# Mutating a nanobody against a YubB ferredoxin-like domain-containing protein

The target is a YubB ferredoxin-like domain-containing protein from an unclassified member of the Caudoviricetes. The sequence used here may be a single domain of it.

Target sequence: MNTSNNTFNANTTFVNCSESDELKFITIARKHFQGVEETLEFFMENGTDLDGYEHEGKTRRELLEEGFDRHEVKEILDIMTTFESVGSFWEYGLSFDFVDADENSDGYYRFQICWGGPSSEVRIFKDGTIEAVYMDWFVGVGFNVDTWSSFNWLVQQFEETCSIDWDTKGYEELYQEAHEVCEDDEDEE

The site consists mainly of β-strands and neighbouring loops, with a mixture of charged and hydrophobic side chains. The binder is a 123-residue nanobody (VHH).

Starting nanobody: QVQLQESGGGLVQPGGSLRLSCAASGDNFSIERSGWYRQAPGHQRELVAVKLRGGYTYYTESVKGRFTISRDNARKMVYLQMNSLKPEDTAVYYCNALISIRTEDLILFPAYWGQGTQVTVSS

Co-folded model of the target and the binder:
């Protein structure tokens, strides 16, 4: 690792990023993805739909039907704050799309996570690389997470639902009429 | 190392057009984000337009519909087409880019800035 620190040195009055500020940003990003990892691990262990999640004899569904609000349910079930608003993996995150390759970088699928303020996303590459990227307008950091079981489980969810198709992404013009690859899922609805 | 150099500034009458260019030079880099900022005398540098990787663009309200940012990745060029120019657009325009750098465990996004090009809109 070359640690020249030039990557975030502020050489103008309009880019102010000290070494201390860079380290703070990396620390915040790391904590953010530790939280993402914990969320994904919870789904891995308990399934993608938490309505049946049980703690001390109470299920999430039962508590909601009894009229508890989502904050109360989260407190009673003793689970992460994330699950105040998220009861299913398919409610977690904002979007899933493909970012085209360019001259010096490969294309990737992007799972967008929204936390308010800085942006957060997971990038999934054809060669199996997985990157977790945390960005603000003028700073950003990413982590290679392709050896983390939680992020590999995330990728598997999109593979199992036919949301990832590497064959069609290298030939976009010919496949606009042929959305059939994902339409085979109609029988499962 | 990446270097950015702007060109295309000049004097133009109100209602006129200019196209700014920003040449990015260096070896084996990918532009994660590119943009244009401007600074009028006595004011702070302000965002004008940003093009994110993945095709998204953002424009500050005062230039929407008049300015268009674009990028030619093969030539490593970023452009700002400025139409219907107003005296209020008079400023030094700076291009900026965030570049991705991969280390063993981290991806870093250093920012690079050009030296600026003057745009003057006057009757």
């Amino acid at each position: 690792m070359n640690t020249s620190n030039n990557t975030f040195n502020a050489n103008t009055t309009f880019v102010n990023c000290s070494e201390s500020d860079e380290l703070k940003f990396i620390t915040i990003a790391r904590k953010h993805f530790q939280g993402v990892e914990e969320t994904l691990e919870f789904f891995m262990e308990n399934g993608t739909d938490l309505d049946g999640y049980e703690h001390e004899g109470k299920t999430r569904r039962e508590l909601l039907e009894e009229g508890f609000d989502r904050h109360e349910v989260k407190e009673i079930l003793d689970i992460m704050t994330t699950f105040e608003s998220v009861g299913s993996f398919w409610e977690y995150g904002l979007s899933f799309d493909f970012v085209d390759a360019d001259e010096n970088s490969d294309g990737y699928y992007r799972f967008q996570i929204c936390w308010g303020g800085p942006s957060s996303e997971v990038r999934i590459f054809k060669d199996g690389t997985i990157e977790a990227v945390y960005m603000d307008w003028f700073v950003g950091v990413g982590f290679n997470v392709d050896t983390w079981s939680s992020f590999n489980w995330l990728v598997q969810q999109f593979e199992e639902t036919c949301s990832i198709d590497w064959d069609t992404k290298g030939y976009e013009e010919l496949y606009q009429e042929a959305h059939e690859v994902c339409e085979d899922d109609e029988d499962e609805e | 190392q990446v270097q950015l150099q702007e060109s295309g500034g000049g004097l133009v009458q109100p209602g006129g057009s200019l196209r700014l260019s920003c040449a990015a030079s260096g070896d084996n880099f990918s532009i994660e984000r590119s943009g244009w900022y401007r600074q009028a005398p006595g004011h702070q540098r302000e965002l004008v337009a940003v093009k994110l990787r993945g095709g998204y663009t953002y424009y500050t309200e005062s230039v929407k519909g008049r300015f268009t940012i674009s990028r030619d990745n093969a030539r490593k060029m970023v452009y700002l087409q400025m139409n219907s120019l107003k005296p209020e657009d008079t400023a030094v325009y700076y291009c900026n880019a965030l570049i991705s750098i991969r280390t063993e465990d981290l991806i870093l996004f250093p920012a690079y800035w050009g030296q600026g090009t003057q745009v003057t809109v006057s009757s």

Residues are numbered sequentially along each chain, not by an antibody scheme. All structures and effects on binding are computed by a model rather than measured. Each variant is built on, and compared with, the best design so far, called the parent.

## 1. F109H

The F109H variant is predicted to bind far worse than the parent. In the parent, F109 in CDR3 lies against target V133, M135, G140 and V141, a largely nonpolar patch. The variant cannot be placed reliably on the target, so its contacts are unknown, but histidine is probably too polar for this surface. F109 stays.

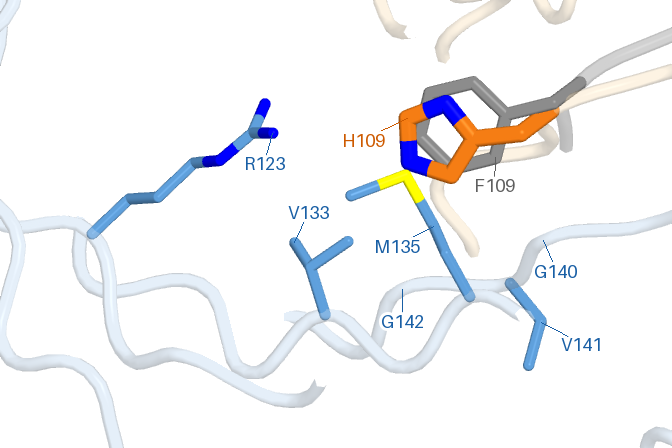
F109H beside target V133, M135, G140 and V141, with the old side chain in gray, the new one in orange and target residues in blue. In every panel, a dashed line is a polar contact in that particular model; the text counts only contacts that most of the models share.

## 2. R53S and L98Y

Predicted binding after R53S and L98Y is sharply reduced. R53 in CDR2 originally rests against target V99 and Y108 and hydrogen-bonds to S105 and the D106 backbone, while L98 in CDR3 only grazes target W137 and F138. No dependable complex emerges for the variant. Serine may lack the reach, or tyrosine's hydroxyl may fit poorly, but the effects cannot be separated. Both mutations are dropped.

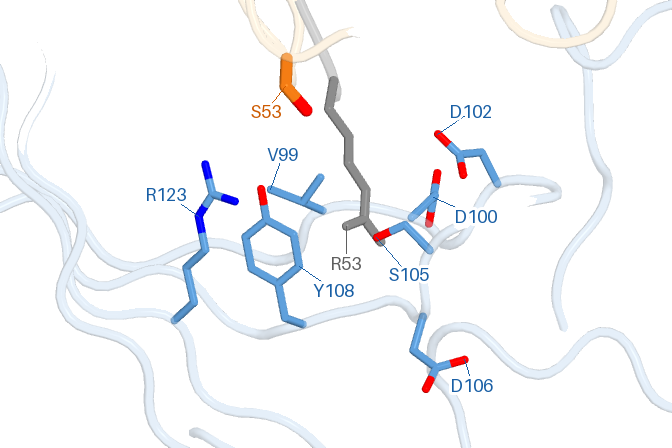
R53S with target V99, S105, D106, Y108 and R123.

## 3. L98F and L106R

For this binder, L98F with L106R is expected to hinder binding severely. The parent's L106 in CDR3 contacts target F143, so arginine puts a charge where a hydrophobic side chain meets an aromatic ring. Phenylalanine at 98 adds bulk near target W137 and F138. The variant's position on the target is too uncertain to show which matters, and the parent is retained.

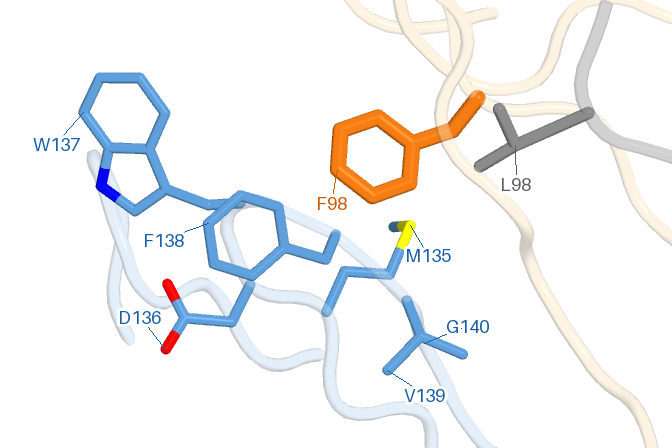
L98F beside the target stretch from M135 to G140.

## 4. L98F

With L98F alone, the variant looks like a better binder than the parent in the prediction. Where leucine only brushes the target, phenylalanine settles against target M135, F138 and V139, and the nanobody shifts. The larger ring appears to fill hydrophobic space that leucine leaves open. This also points to L106R as the likely problem in variant 3. L98F is carried forward.

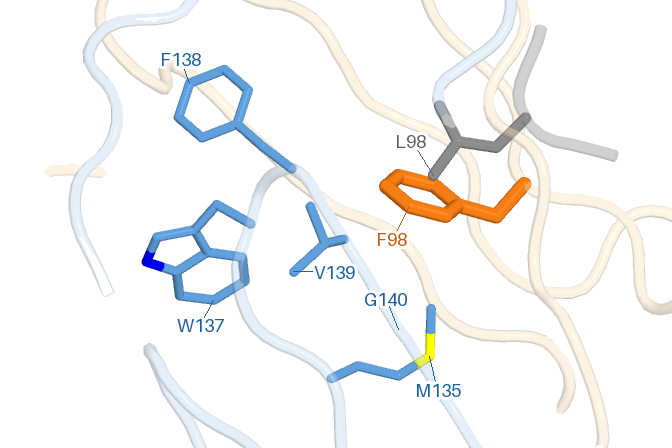
L98F with target M135, W137, F138 and V139.

## 5. R53K and F98I

After R53K and F98I, computed binding is reduced. K53 keeps arginine's contacts with target V99 and S105 but loses the hydrogen bonds to the D100 and D106 backbones. I98 touches target F138 but no longer M135 or V139. The nanobody moves, and its F29 and R33 lose hydrogen bonds to target N104 and D136, respectively. Either smaller side chain could be responsible, and neither is kept.

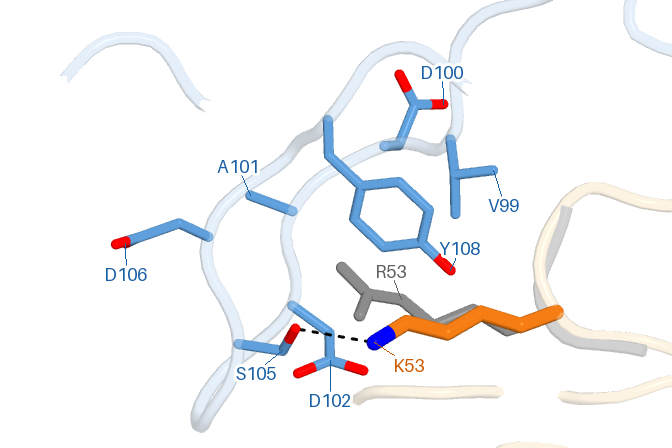
R53K with target V99, D100, S105 and D106.

## 6. F29P

F29P is predicted to be about binding-neutral. F29 in CDR1 hydrogen-bonds to target N104 through its backbone, whereas proline makes only glancing contact there. The binder shifts, and its S30 loses a hydrogen bond to target D102. These loop contacts seem to contribute little, and the parent keeps F29.

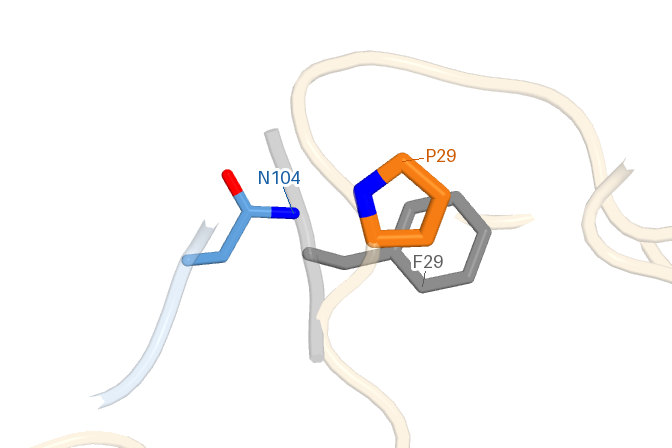
F29P next to target N104.

## 7. Y56S

As modelled, the Y56S variant looks like neither a better nor a worse binder than the parent. Y56 in CDR2 hydrogen-bonds to target S95 and leans on target R110 and Q112. Serine trades these for contact with target W115, which suggests that the aromatic ring is dispensable. With no clear gain, Y56 remains.

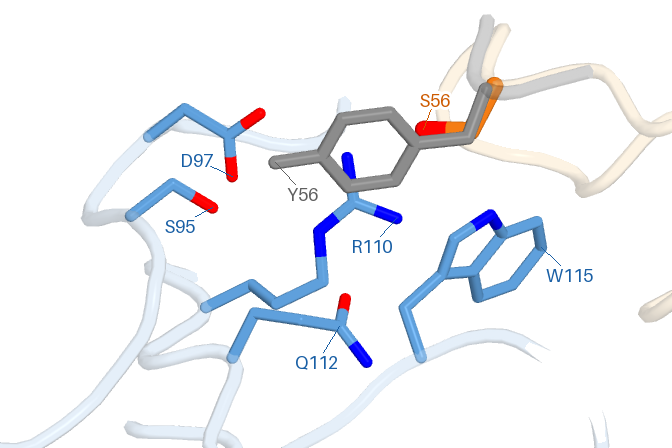
Y56S with target S95, R110, Q112 and W115.

## 8. I107N

Modelled binding after I107N is reduced. I107 in CDR3 sits against target E131 and G142 and forms a backbone-to-backbone hydrogen bond with G142. Asparagine preserves these contacts and adds a hydrogen bond to E131. As the binder shifts, its L108 and F109 gain contacts with the target strand, while F29 loses its bond to target N104. The contacts do not readily explain the decline, though partly burying a polar amide may be costly. I107 is retained.

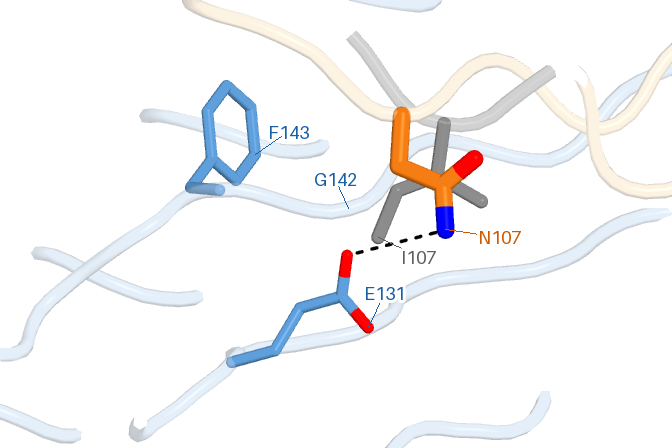
I107N with target E131, G142 and F143.

## 9. P110R

For this binder, P110R is predicted to help binding. Proline in CDR3 hardly reaches target T13, whereas arginine forms a salt bridge with E22 on a target helix. The nanobody repositions: its F109 gains a backbone hydrogen bond with target G140 and its A111 meets target F138, while S30, R33 and R53 each lose a hydrogen bond. The gain may come from both the charge pair and a backbone freed from proline's constraint. P110R joins the parent.

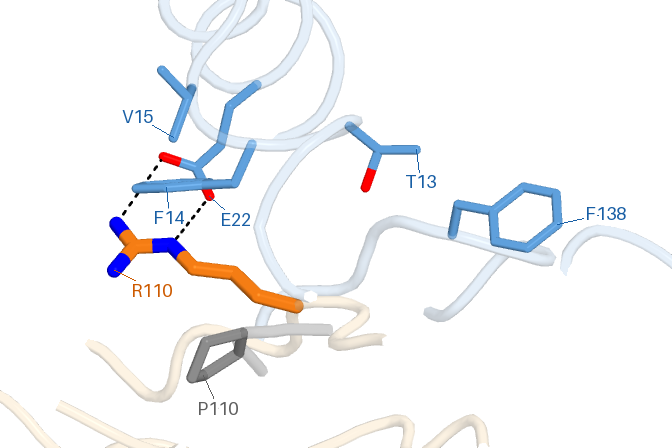
P110R with target T13, F14, E22 and F138.

## 10. I107S

The I107S variant is predicted to be a much worse binder than the parent. Serine keeps the backbone bond with target G142 and hydrogen-bonds to E131, but loses isoleucine's close packing against both. The salt bridge from binder R102 to target E131 also disappears, as does the bond from binder F29 to target N104. Together with I107N, this suggests that a hydrogen bond cannot replace nonpolar bulk here. The mutation is dropped.

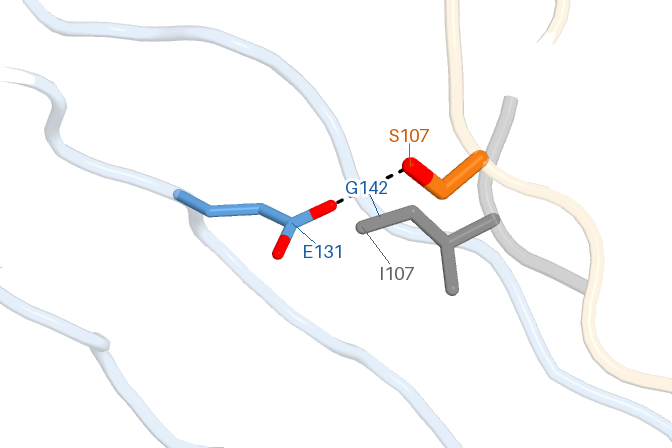
I107S with target E131 and G142.

## 11. L52Y and Y58D

Predicted binding after L52Y and Y58D, both in CDR2, is improved. L52 contacts target W115, while Y52 lies against target W137, pairing two aromatic side chains. Position 58 has no consistent target contact before or after. In the shifted complex, binder R53 rests on target S105 instead of V99, and binder F29 loses its bond to N104. The tyrosine offers the more visible explanation, but neither mutation is tested alone. Both are carried forward.

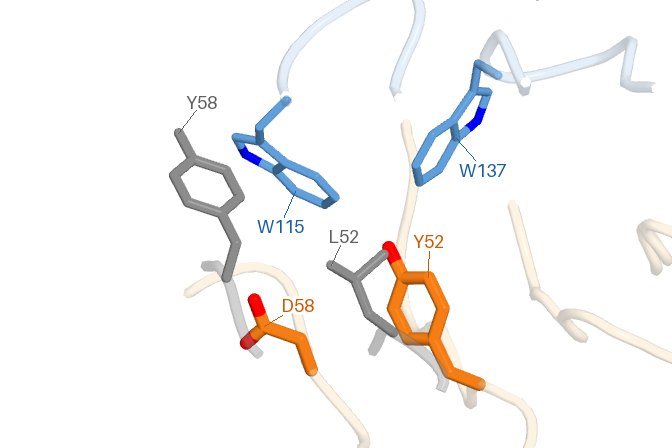
L52Y and Y58D with target W115 and W137.

## 12. I107R

I107R is computed to be roughly binding-neutral. Arginine retains the packing against target E131 and G142 and the backbone bond to G142. It forms a salt bridge with E131 while binder R102 loses its own, so one charge pair replaces another. Framework L47 also gains contact with target F8. Arginine's long aliphatic stem may substitute for isoleucine in a way that asparagine and serine cannot. The parent keeps I107.

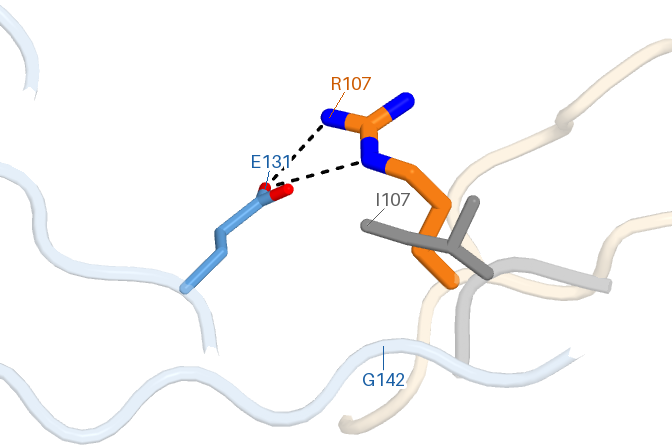
I107R with target E131 and G142.

## 13. F98G

The F98G variant looks, in the model, like a far worse binder than the parent. F98 nestles among target M135, W137, F138 and V139, whereas glycine scarcely reaches F138. The interface rearranges: binder R33 moves its packing from target W137 to M135 and F138, and binder Y37 loses its hydrogen bond to W137. Removing the ring probably leaves a gap that the new contacts cannot make up for. F98 stays.

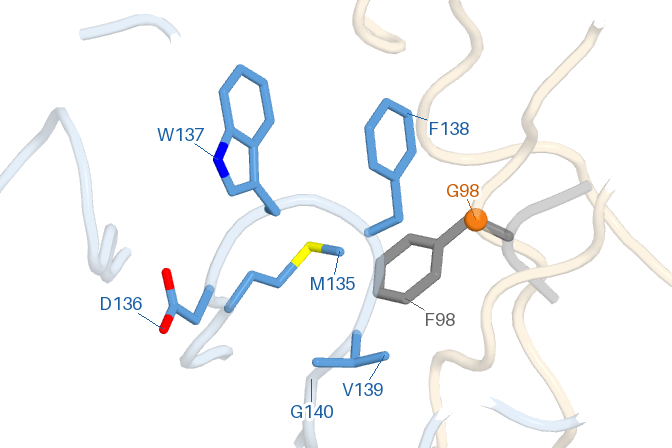
F98G with target M135, W137, F138 and V139.

## 14. R102Y

Expected binding after R102Y is essentially unchanged. This CDR3 position exchanges a salt bridge with target E131 for a hydrogen bond and packing against the same residue. A positive charge therefore seems optional when the replacement still engages the glutamate. R102 remains in the parent.

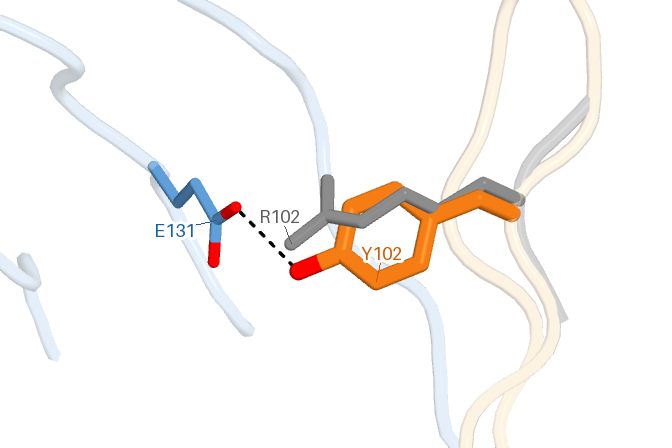
R102Y next to target E131.

## 15. F109S

For this binder, F109S is predicted to hinder binding. Serine holds on to target G140, including the backbone hydrogen bond, but gives up V133, M135 and V141. The binder shifts and gains contacts elsewhere, including a salt bridge from its R53 to target D102, which apparently do not compensate. As with F109H, the likely cause is a polar residue facing a hydrophobic patch, although the different parents prevent a direct comparison. F109 is kept.

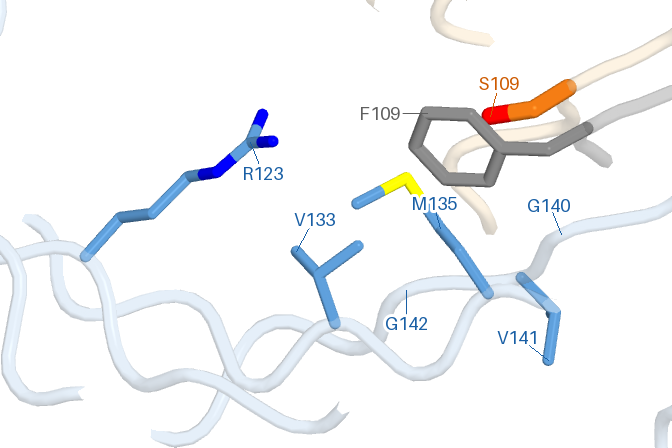
F109S with target V133, M135, G140 and V141.

## 16. I99V

The I99V variant is predicted to be a better binder than the parent. Neither isoleucine nor valine at this CDR3 position makes steady contact with the target, so the contacts do not explain the gain. The slightly smaller side chain might alter how the loop sits. I99V is adopted.

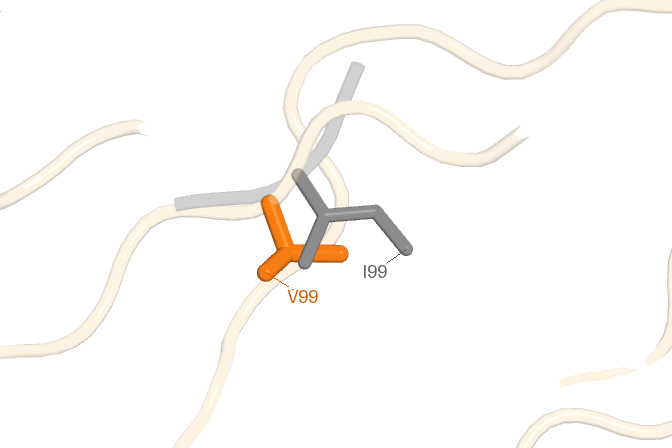
I99V in the nanobody, with no target residue near enough to be drawn.

## The final design and what the target favors

The best design is variant 16, which carries L52Y, Y58D, L98F, I99V and P110R. It is predicted to bind far better than the starting nanobody, and its interface is modelled with confidence.

Final sequence: QVQLQESGGGLVQPGGSLRLSCAASGDNFSIERSGWYRQAPGHQRELVAVKYRGGYTDYTESVKGRFTISRDNARKMVYLQMNSLKPEDTAVYYCNAFVSIRTEDLILFRAYWGQGTQVTVSS

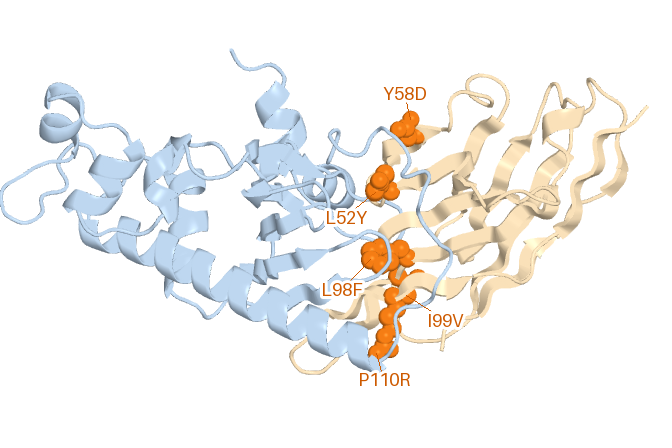
The whole final complex, with the target in pale blue, the nanobody in pale orange and side chains that differ from the start as orange spheres.

The predictions favor a CDR3 that covers the target's hydrophobic surface from V133 to F143. Phenylalanine is the preferred residue among those tried at binder positions 98 and 109, the first against the target's W137–V139 loop and the second on the adjoining strands. Binder L106 adds nonpolar contact with target I26, V141 and F143. Position 107 favors a substantial aliphatic portion, as in isoleucine or arginine, and the binder backbone at 107 and 109 pairs with target G142 and G140.

Around this core, the predictions favor arginine at binder position 110, within reach of target E22, along with valine at 99 and the combination of Y52 and D58. Binder E32 pairs with target R123, and framework Y37, R45 and W113 gather around target F14, though none of these is tested by mutation. Binder positions 29, 56 and 102 tolerate the one substitution tried at each.

The changes to avoid are polar residues at binder position 109, short polar residues at 107 and loss of the ring at 98. Arginine at 106 is probably unfavorable too, and shortening R53 is suspect, though it is only tried alongside other mutations.